# Side-chain swaps in a minibinder against a YdhG-like protein

The starting design was a helical, 69-residue minibinder set against a YdhG-like domain-containing protein from Mucilaginibacter.

Target sequence, possibly a single domain: MRTPKNVEEYYSWFPQEAQDAMDDVKRTIYEVMPDAEESISYAIPTYKYKGLLAHFAAYEKHIGLYPGSEAIVVFAEDIAANKFKSAKGSIQFPLNKPMPLDLVRKIVEYRLQENLKAPKKSK

Starting binder: GEESASNLSEETLDILVSIAVDPAEANGINMEEYLREGKTDELVAFMTQFMSEDVAEAVLRRYAALLAQ

The binder's first helix supplied most of the interface, running from E11, beside target R111, to D22, against target Y59 and Y66. Between them, binder I19 rested on target I44, H55 and Y66. Helix 3 and the following loop met target M1 and Y42, and helix 4 reached target K88. All structures and changes in binding described here were computed, not measured.

## Round 1: E11K and D22R

Two swaps reversed charges on helix 1. E11 had formed salt bridges with target R111 and K121 near E70, while D22 had touched target Y59 and hydrogen-bonded to Y66. Predicted affinity decreased sharply, and no reliable pose emerged. Lost polar contacts and repulsion from target R111 were plausible causes, though neither swap was isolated.

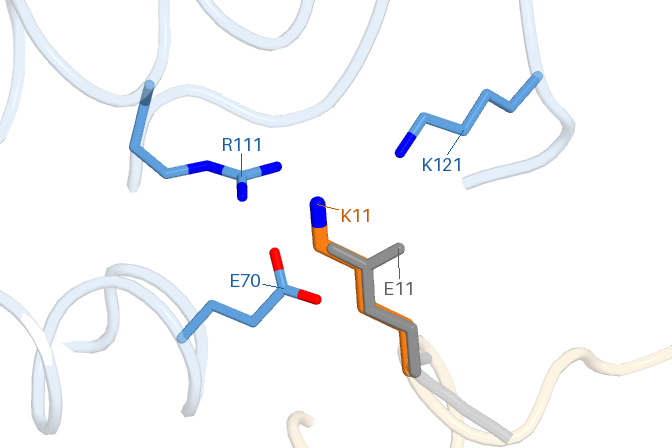
E11K overlaid on the parent pose near target E70, R111 and K121, with the old side chain gray, the new orange and target residues blue. Each close-up shows one of several predicted models, with close polar atoms joined by dashes; some don't hold up in repeat predictions, and the text doesn't count them.

## Round 2: E2Q

Binder E2, in the N-terminal loop and without lasting target contact, became glutamine. Predicted affinity was essentially unchanged. The neutral amide found no partner either, and the parent sequence was kept.

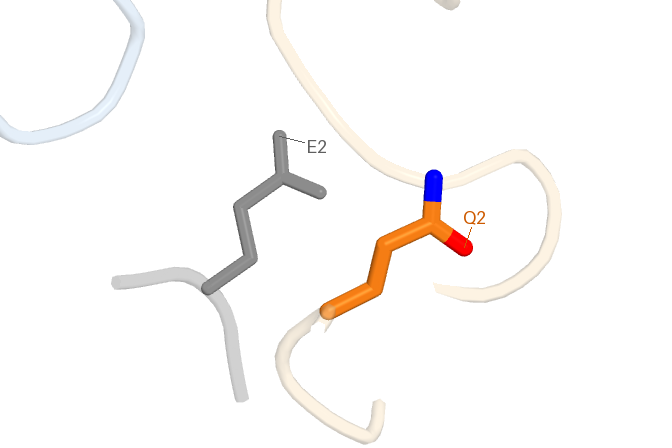
E2Q, with the old binder overlaid on the new pose and no target residue nearby.

## Round 3: I15N and S18N

Asparagine replaced two helix 1 residues: I15, which lay on target G68, and S18, which touched target Y66 and hydrogen-bonded to the G89 backbone. The pair was predicted to diminish binding greatly. The binder could not be placed with confidence, perhaps because polar amides fitted poorly this close to the target backbone.

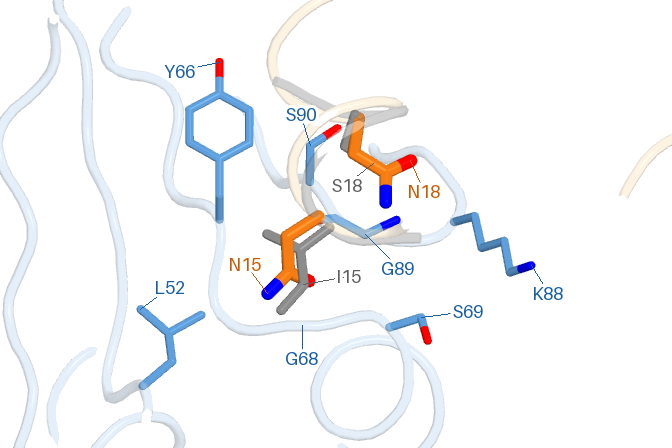
I15N and S18N with target Y66, G68, G89 and S90.

## Round 4: D22W

Tryptophan alone replaced binder D22, beside target Y59 and Y66. Predicted affinity decreased, and the pose became uncertain. The indole may have crowded the tyrosines while forfeiting aspartate's hydrogen bond.

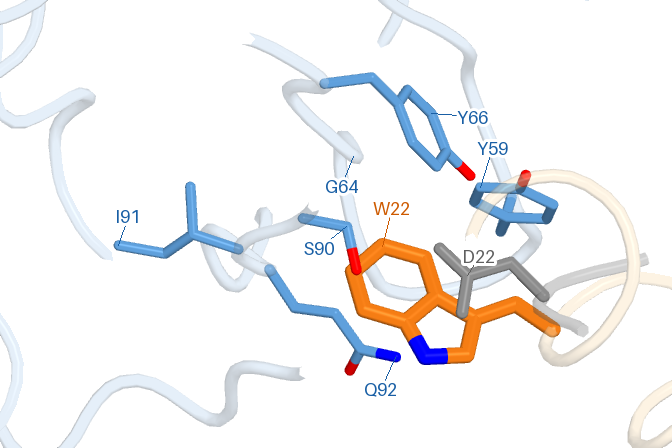
D22W with target Y59, Y66, S90 and Q92.

## Round 5: E3D and Q49L

Binder loop residue E3, which grazed target Y42 and K123, became aspartate. In helix 3, Q49, hydrogen-bonded to the target M1 backbone, became leucine. Predicted binding held level, so neither swap was kept. D3 had no steady partner, L49 touched target M1 without the hydrogen bond, and binder D14 gained a salt bridge to target K88. The lost bond seemed either dispensable or offset.

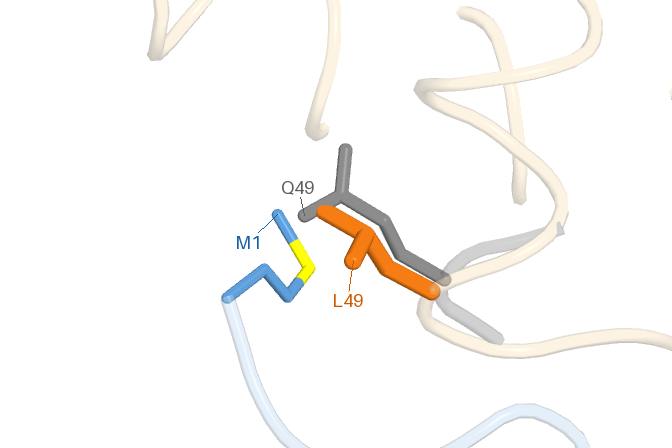
Q49L beside target M1.

## Round 6: N7E

Glutamate replaced N7, a binder loop residue without a consistent target partner. The swap left predicted affinity about the same and was dropped. The added charge also stayed clear of the target.

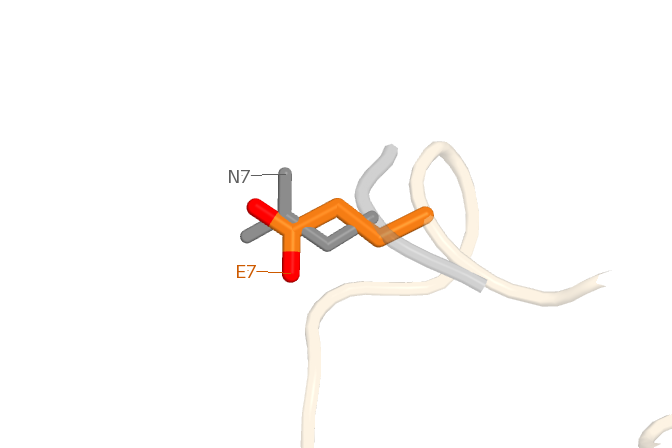
N7E, with no target residue close enough to draw.

## Round 7: D22Y and L66I

Binder D22, hydrogen-bonded to target Y66, became tyrosine, and helix 4 residue L66, against target K88, became isoleucine. Together they were predicted to diminish binding. I66 kept its contact, whereas Y22 met target Y59 and H62 and hydrogen-bonded to Q92. Losing target Y66 was the likelier cost, although L66I could have contributed.

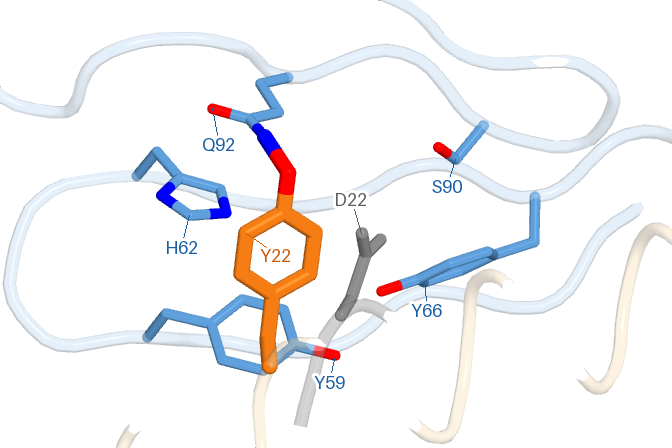
D22Y with target Y59, H62, Y66 and Q92.

## Round 8: M51I

M51, which leaned on target Y42 from the loop after helix 3, became isoleucine. A decrease in predicted affinity followed. I51 still reached that tyrosine, but binder Q49 lost its packing and hydrogen bond with target M1. The β-branched side chain may have shifted the neighboring helix end.

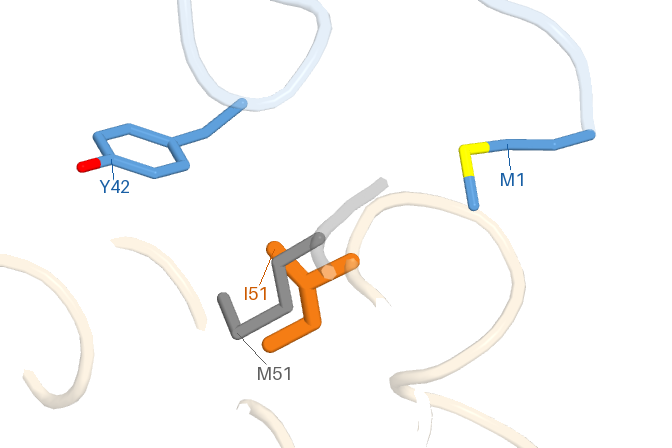
M51I with target M1 and Y42.

## Round 9: L16D and S18F

On helix 1, aspartate replaced L16, which touched target Y42, and phenylalanine replaced S18, next to target Y66 and G89. Predicted affinity fell steeply, with no dependable pose. Burying a charge against an aromatic ring, forcing bulk against the target loop, or both could have been responsible.

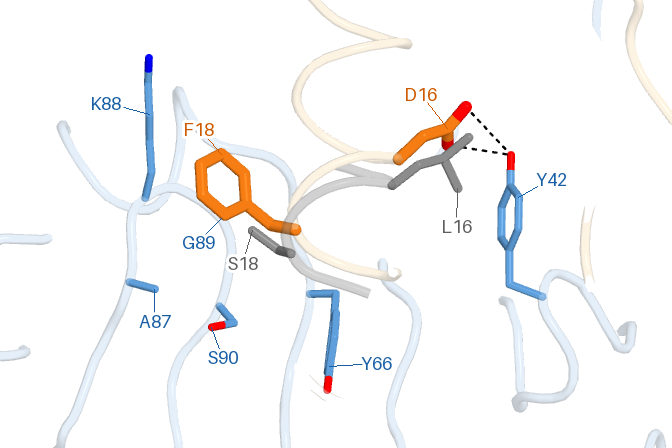
L16D and S18F with target Y42, Y66, G89 and S90.

## Round 10: I19H

Histidine replaced binder I19, seated on target I44, H55 and Y66. This single swap was predicted to diminish binding severely. No convincing complex was obtained, suggesting that a flat, polar ring could not stand in for an aliphatic side chain on this central patch.

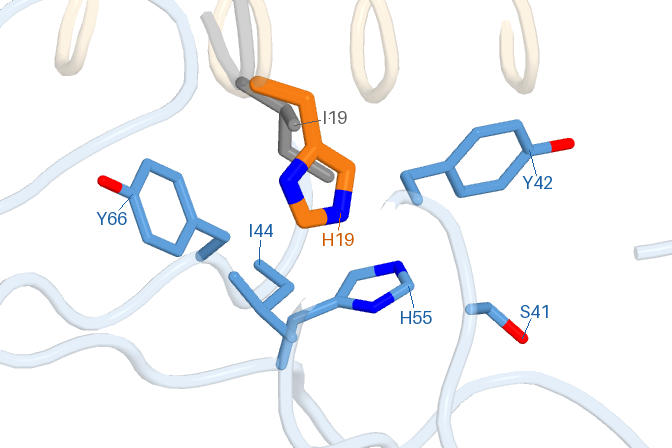
I19H overlaid on the parent pose, with target I44, H55 and Y66.

## Round 11: I19A and E25D

Binder I19, on that same patch, was trimmed to alanine, and E25, salt-bridged from helix 1 to target K85, was shortened to aspartate. The decrease in predicted affinity was large, and the pose was unresolved. Lost hydrophobic packing probably mattered, though the shorter acid may also have fallen short of its lysine.

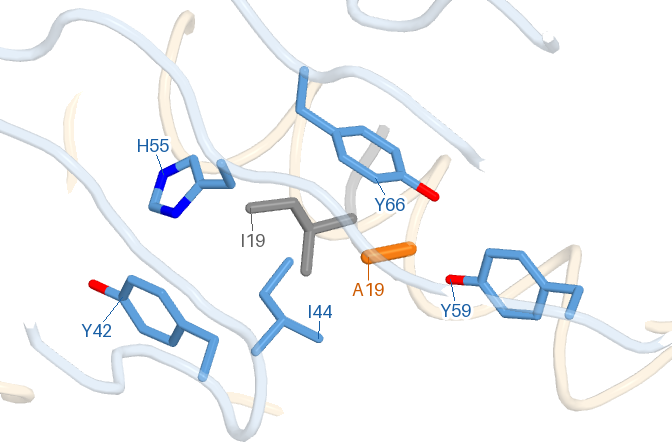
I19A with target I44, H55 and Y66.

## Round 12: A26S

Helix 1 residue A26, which only brushed target Y59, became serine. Predicted affinity decreased. Serine made the same faint contact, so the contacts did not explain the loss.

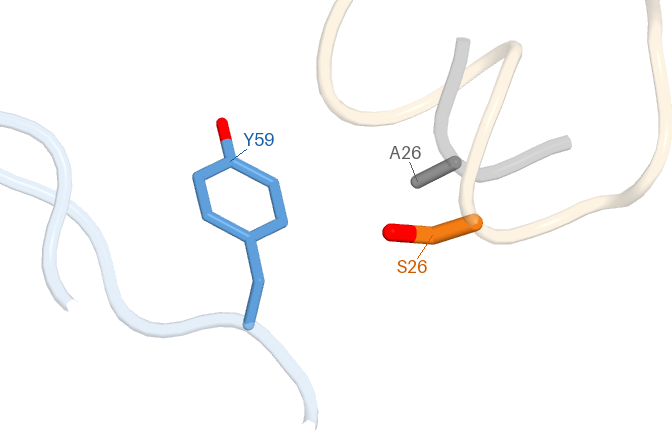
A26S beside target Y59.

## Round 13: I19V and Q69E

Valine replaced binder I19 on target I44, H55 and Y66, and glutamate replaced the unengaged C-terminal Q69. Predicted affinity scarcely moved, and the parent sequence stood. V19 retained only target Y66, E69 skimmed target K88, and binder S18 switched its hydrogen bond from target G89 to S90. A smaller branched hydrophobe apparently sufficed in this pairing.

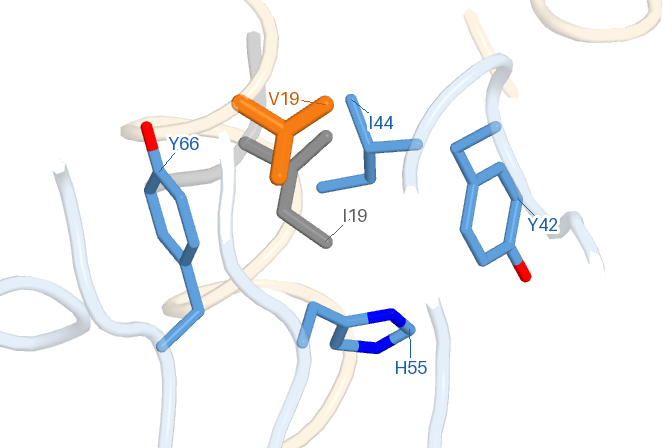
I19V with target I44, H55 and Y66.

## Round 14: D22W and A26F

Aromatic residues replaced binder D22, against target Y59 and Y66, and A26, at the edge of target Y59. Predicted affinity decreased heavily, leaving no trustworthy pose. Since D22W alone had cost less, phenylalanine seemed to add to the damage, possibly through crowding.

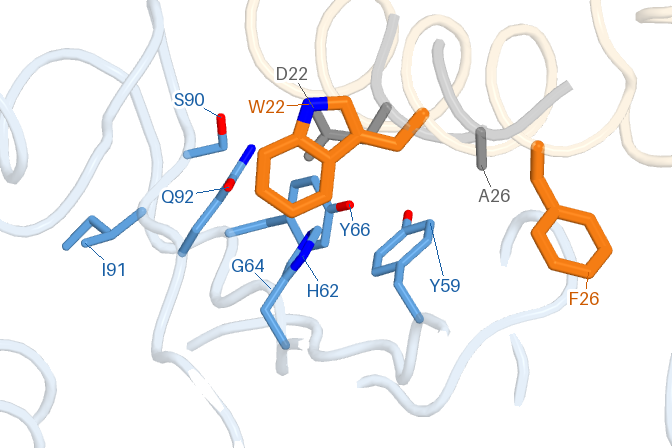
D22W and A26F with target Y59, H62, Y66 and Q92.

## Round 15: E2A

Binder E2, unattached to the target, was cut back to alanine. The swap was neutral for predicted binding and was not retained. Like glutamine earlier, alanine made no stable contact.

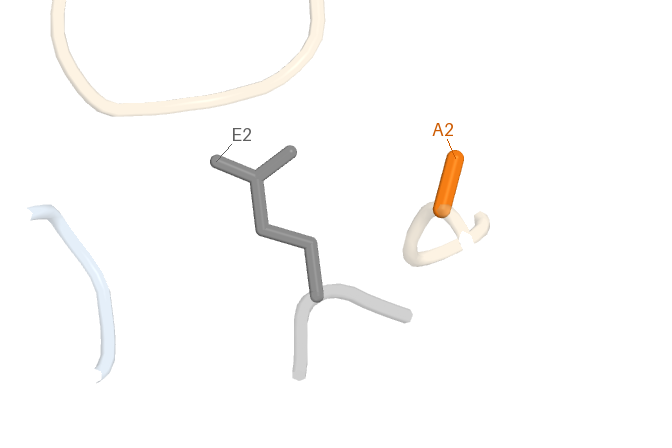
E2A, with the old binder overlaid on the new pose and no target residue in range.

## Round 16: P23L

Leucine replaced P23, a helix 1 residue in marginal contact with target Y59. Predicted affinity increased greatly, and this variant became the parent sequence. Binder L23 and F46 both now packed against target M1. Binder E11 also met target G68, and D14 formed a salt bridge with target K88. Leucine probably completed a hydrophobic cluster around the methionine, and removing proline may have made the helix more regular.

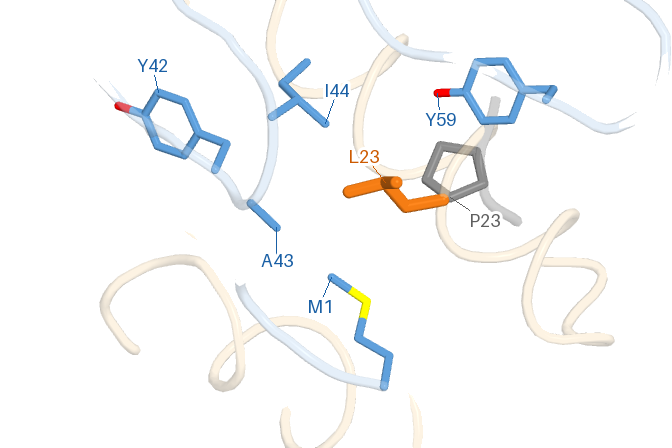
P23L with target M1, Y42, I44 and Y59.

## Round 17: S18D and Q49S

Binder S18, touching target Y66 and bonded to the G89 backbone, became aspartate. Binder Q49, now hydrogen-bonded to target M1 and, through its own backbone, T3, became serine. The pair was predicted to boost binding and joined P23L in the parent sequence. S49 preserved its predecessor's contacts. D18 did too, adding hydrogen bonds to the backbone and side chain of target S90. Carboxylates accept such bonds well, which pointed to S18D, although it was never tested alone.

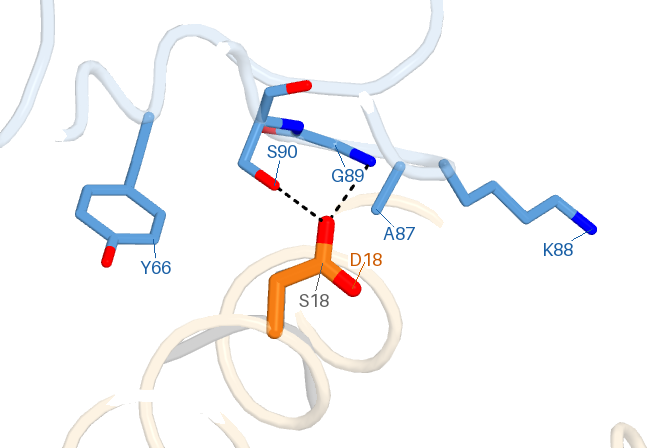
S18D with target Y66, K88, G89 and S90.

## Round 18: L35Y

Tyrosine replaced L35, a helix 2 residue outside the interface. No appreciable change in predicted affinity resulted, and leucine stayed. The ring likewise did not engage the target.

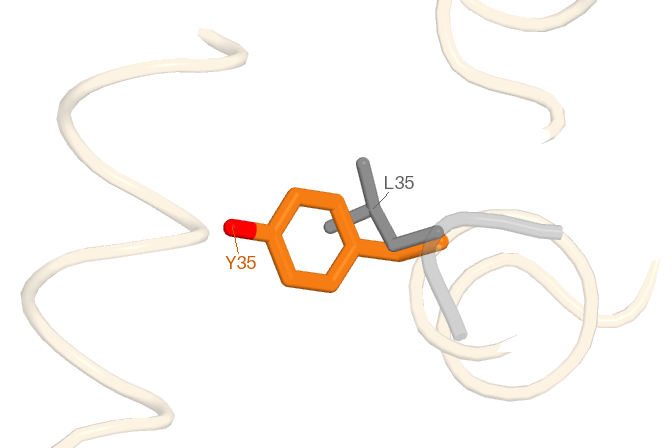
L35Y, with no target residue near enough to show.

## Round 19: E3V

Binder E3, which in the parent sequence now lay against target Y42 and hydrogen-bonded to it, became valine. Predicted binding remained similar, and the swap was set aside. V3 merely grazed target K123, suggesting that the tyrosine contact had contributed little.

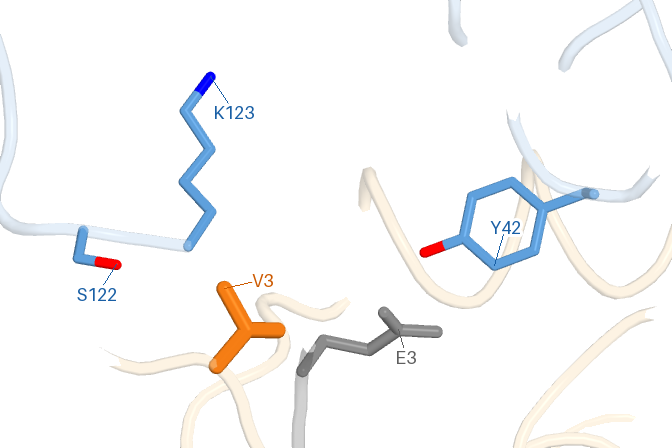
E3V with target Y42, S122 and K123.

## The resulting design: S18D, P23L and Q49S

The best design carried these swaps and had a far higher predicted affinity than the start, with a confidently modelled interface.

Final binder: GEESASNLSEETLDILVDIAVDLAEANGINMEEYLREGKTDELVAFMTSFMSEDVAEAVLRRYAALLAQ

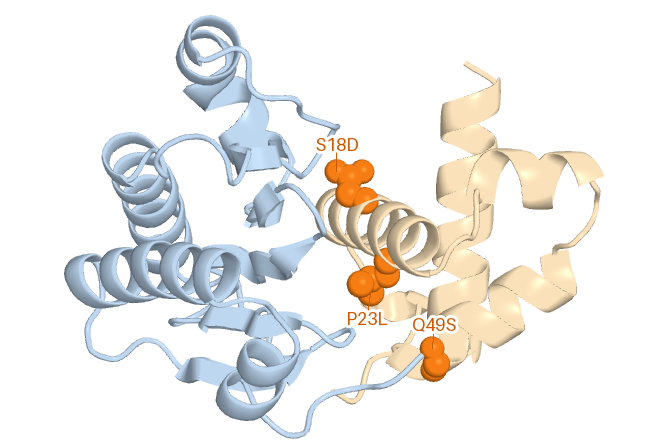
The final complex, with the target pale blue, the binder pale orange and the S18D, P23L and Q49S side chains as orange spheres.

## What the predictions favored

The predictions favored an interface carried by binder helix 1, with aliphatic side chains at position 15 against target G68, 16 against Y42, and 19 against I44, H55 and Y66. Leucine at binder position 23 gave the largest gain, joining F46 and F50 around target M1. Methionine was preferred to isoleucine at 51, and alanine to serine at 26.

Acidic binder residues supplied the main polar contacts: D18 with target G89 and S90, D22 with target Y66, E11 with target R111, and D14 with target K88.

The predictions argued against histidine at binder position 19 and large aromatics at 22. On the evidence of paired swaps only, they also disfavored positive charges at 11 and 22, polar residues at 15 and 16, asparagine or phenylalanine at 18, and alanine at 19. Swaps near the binder's termini and at position 35 made little predicted difference.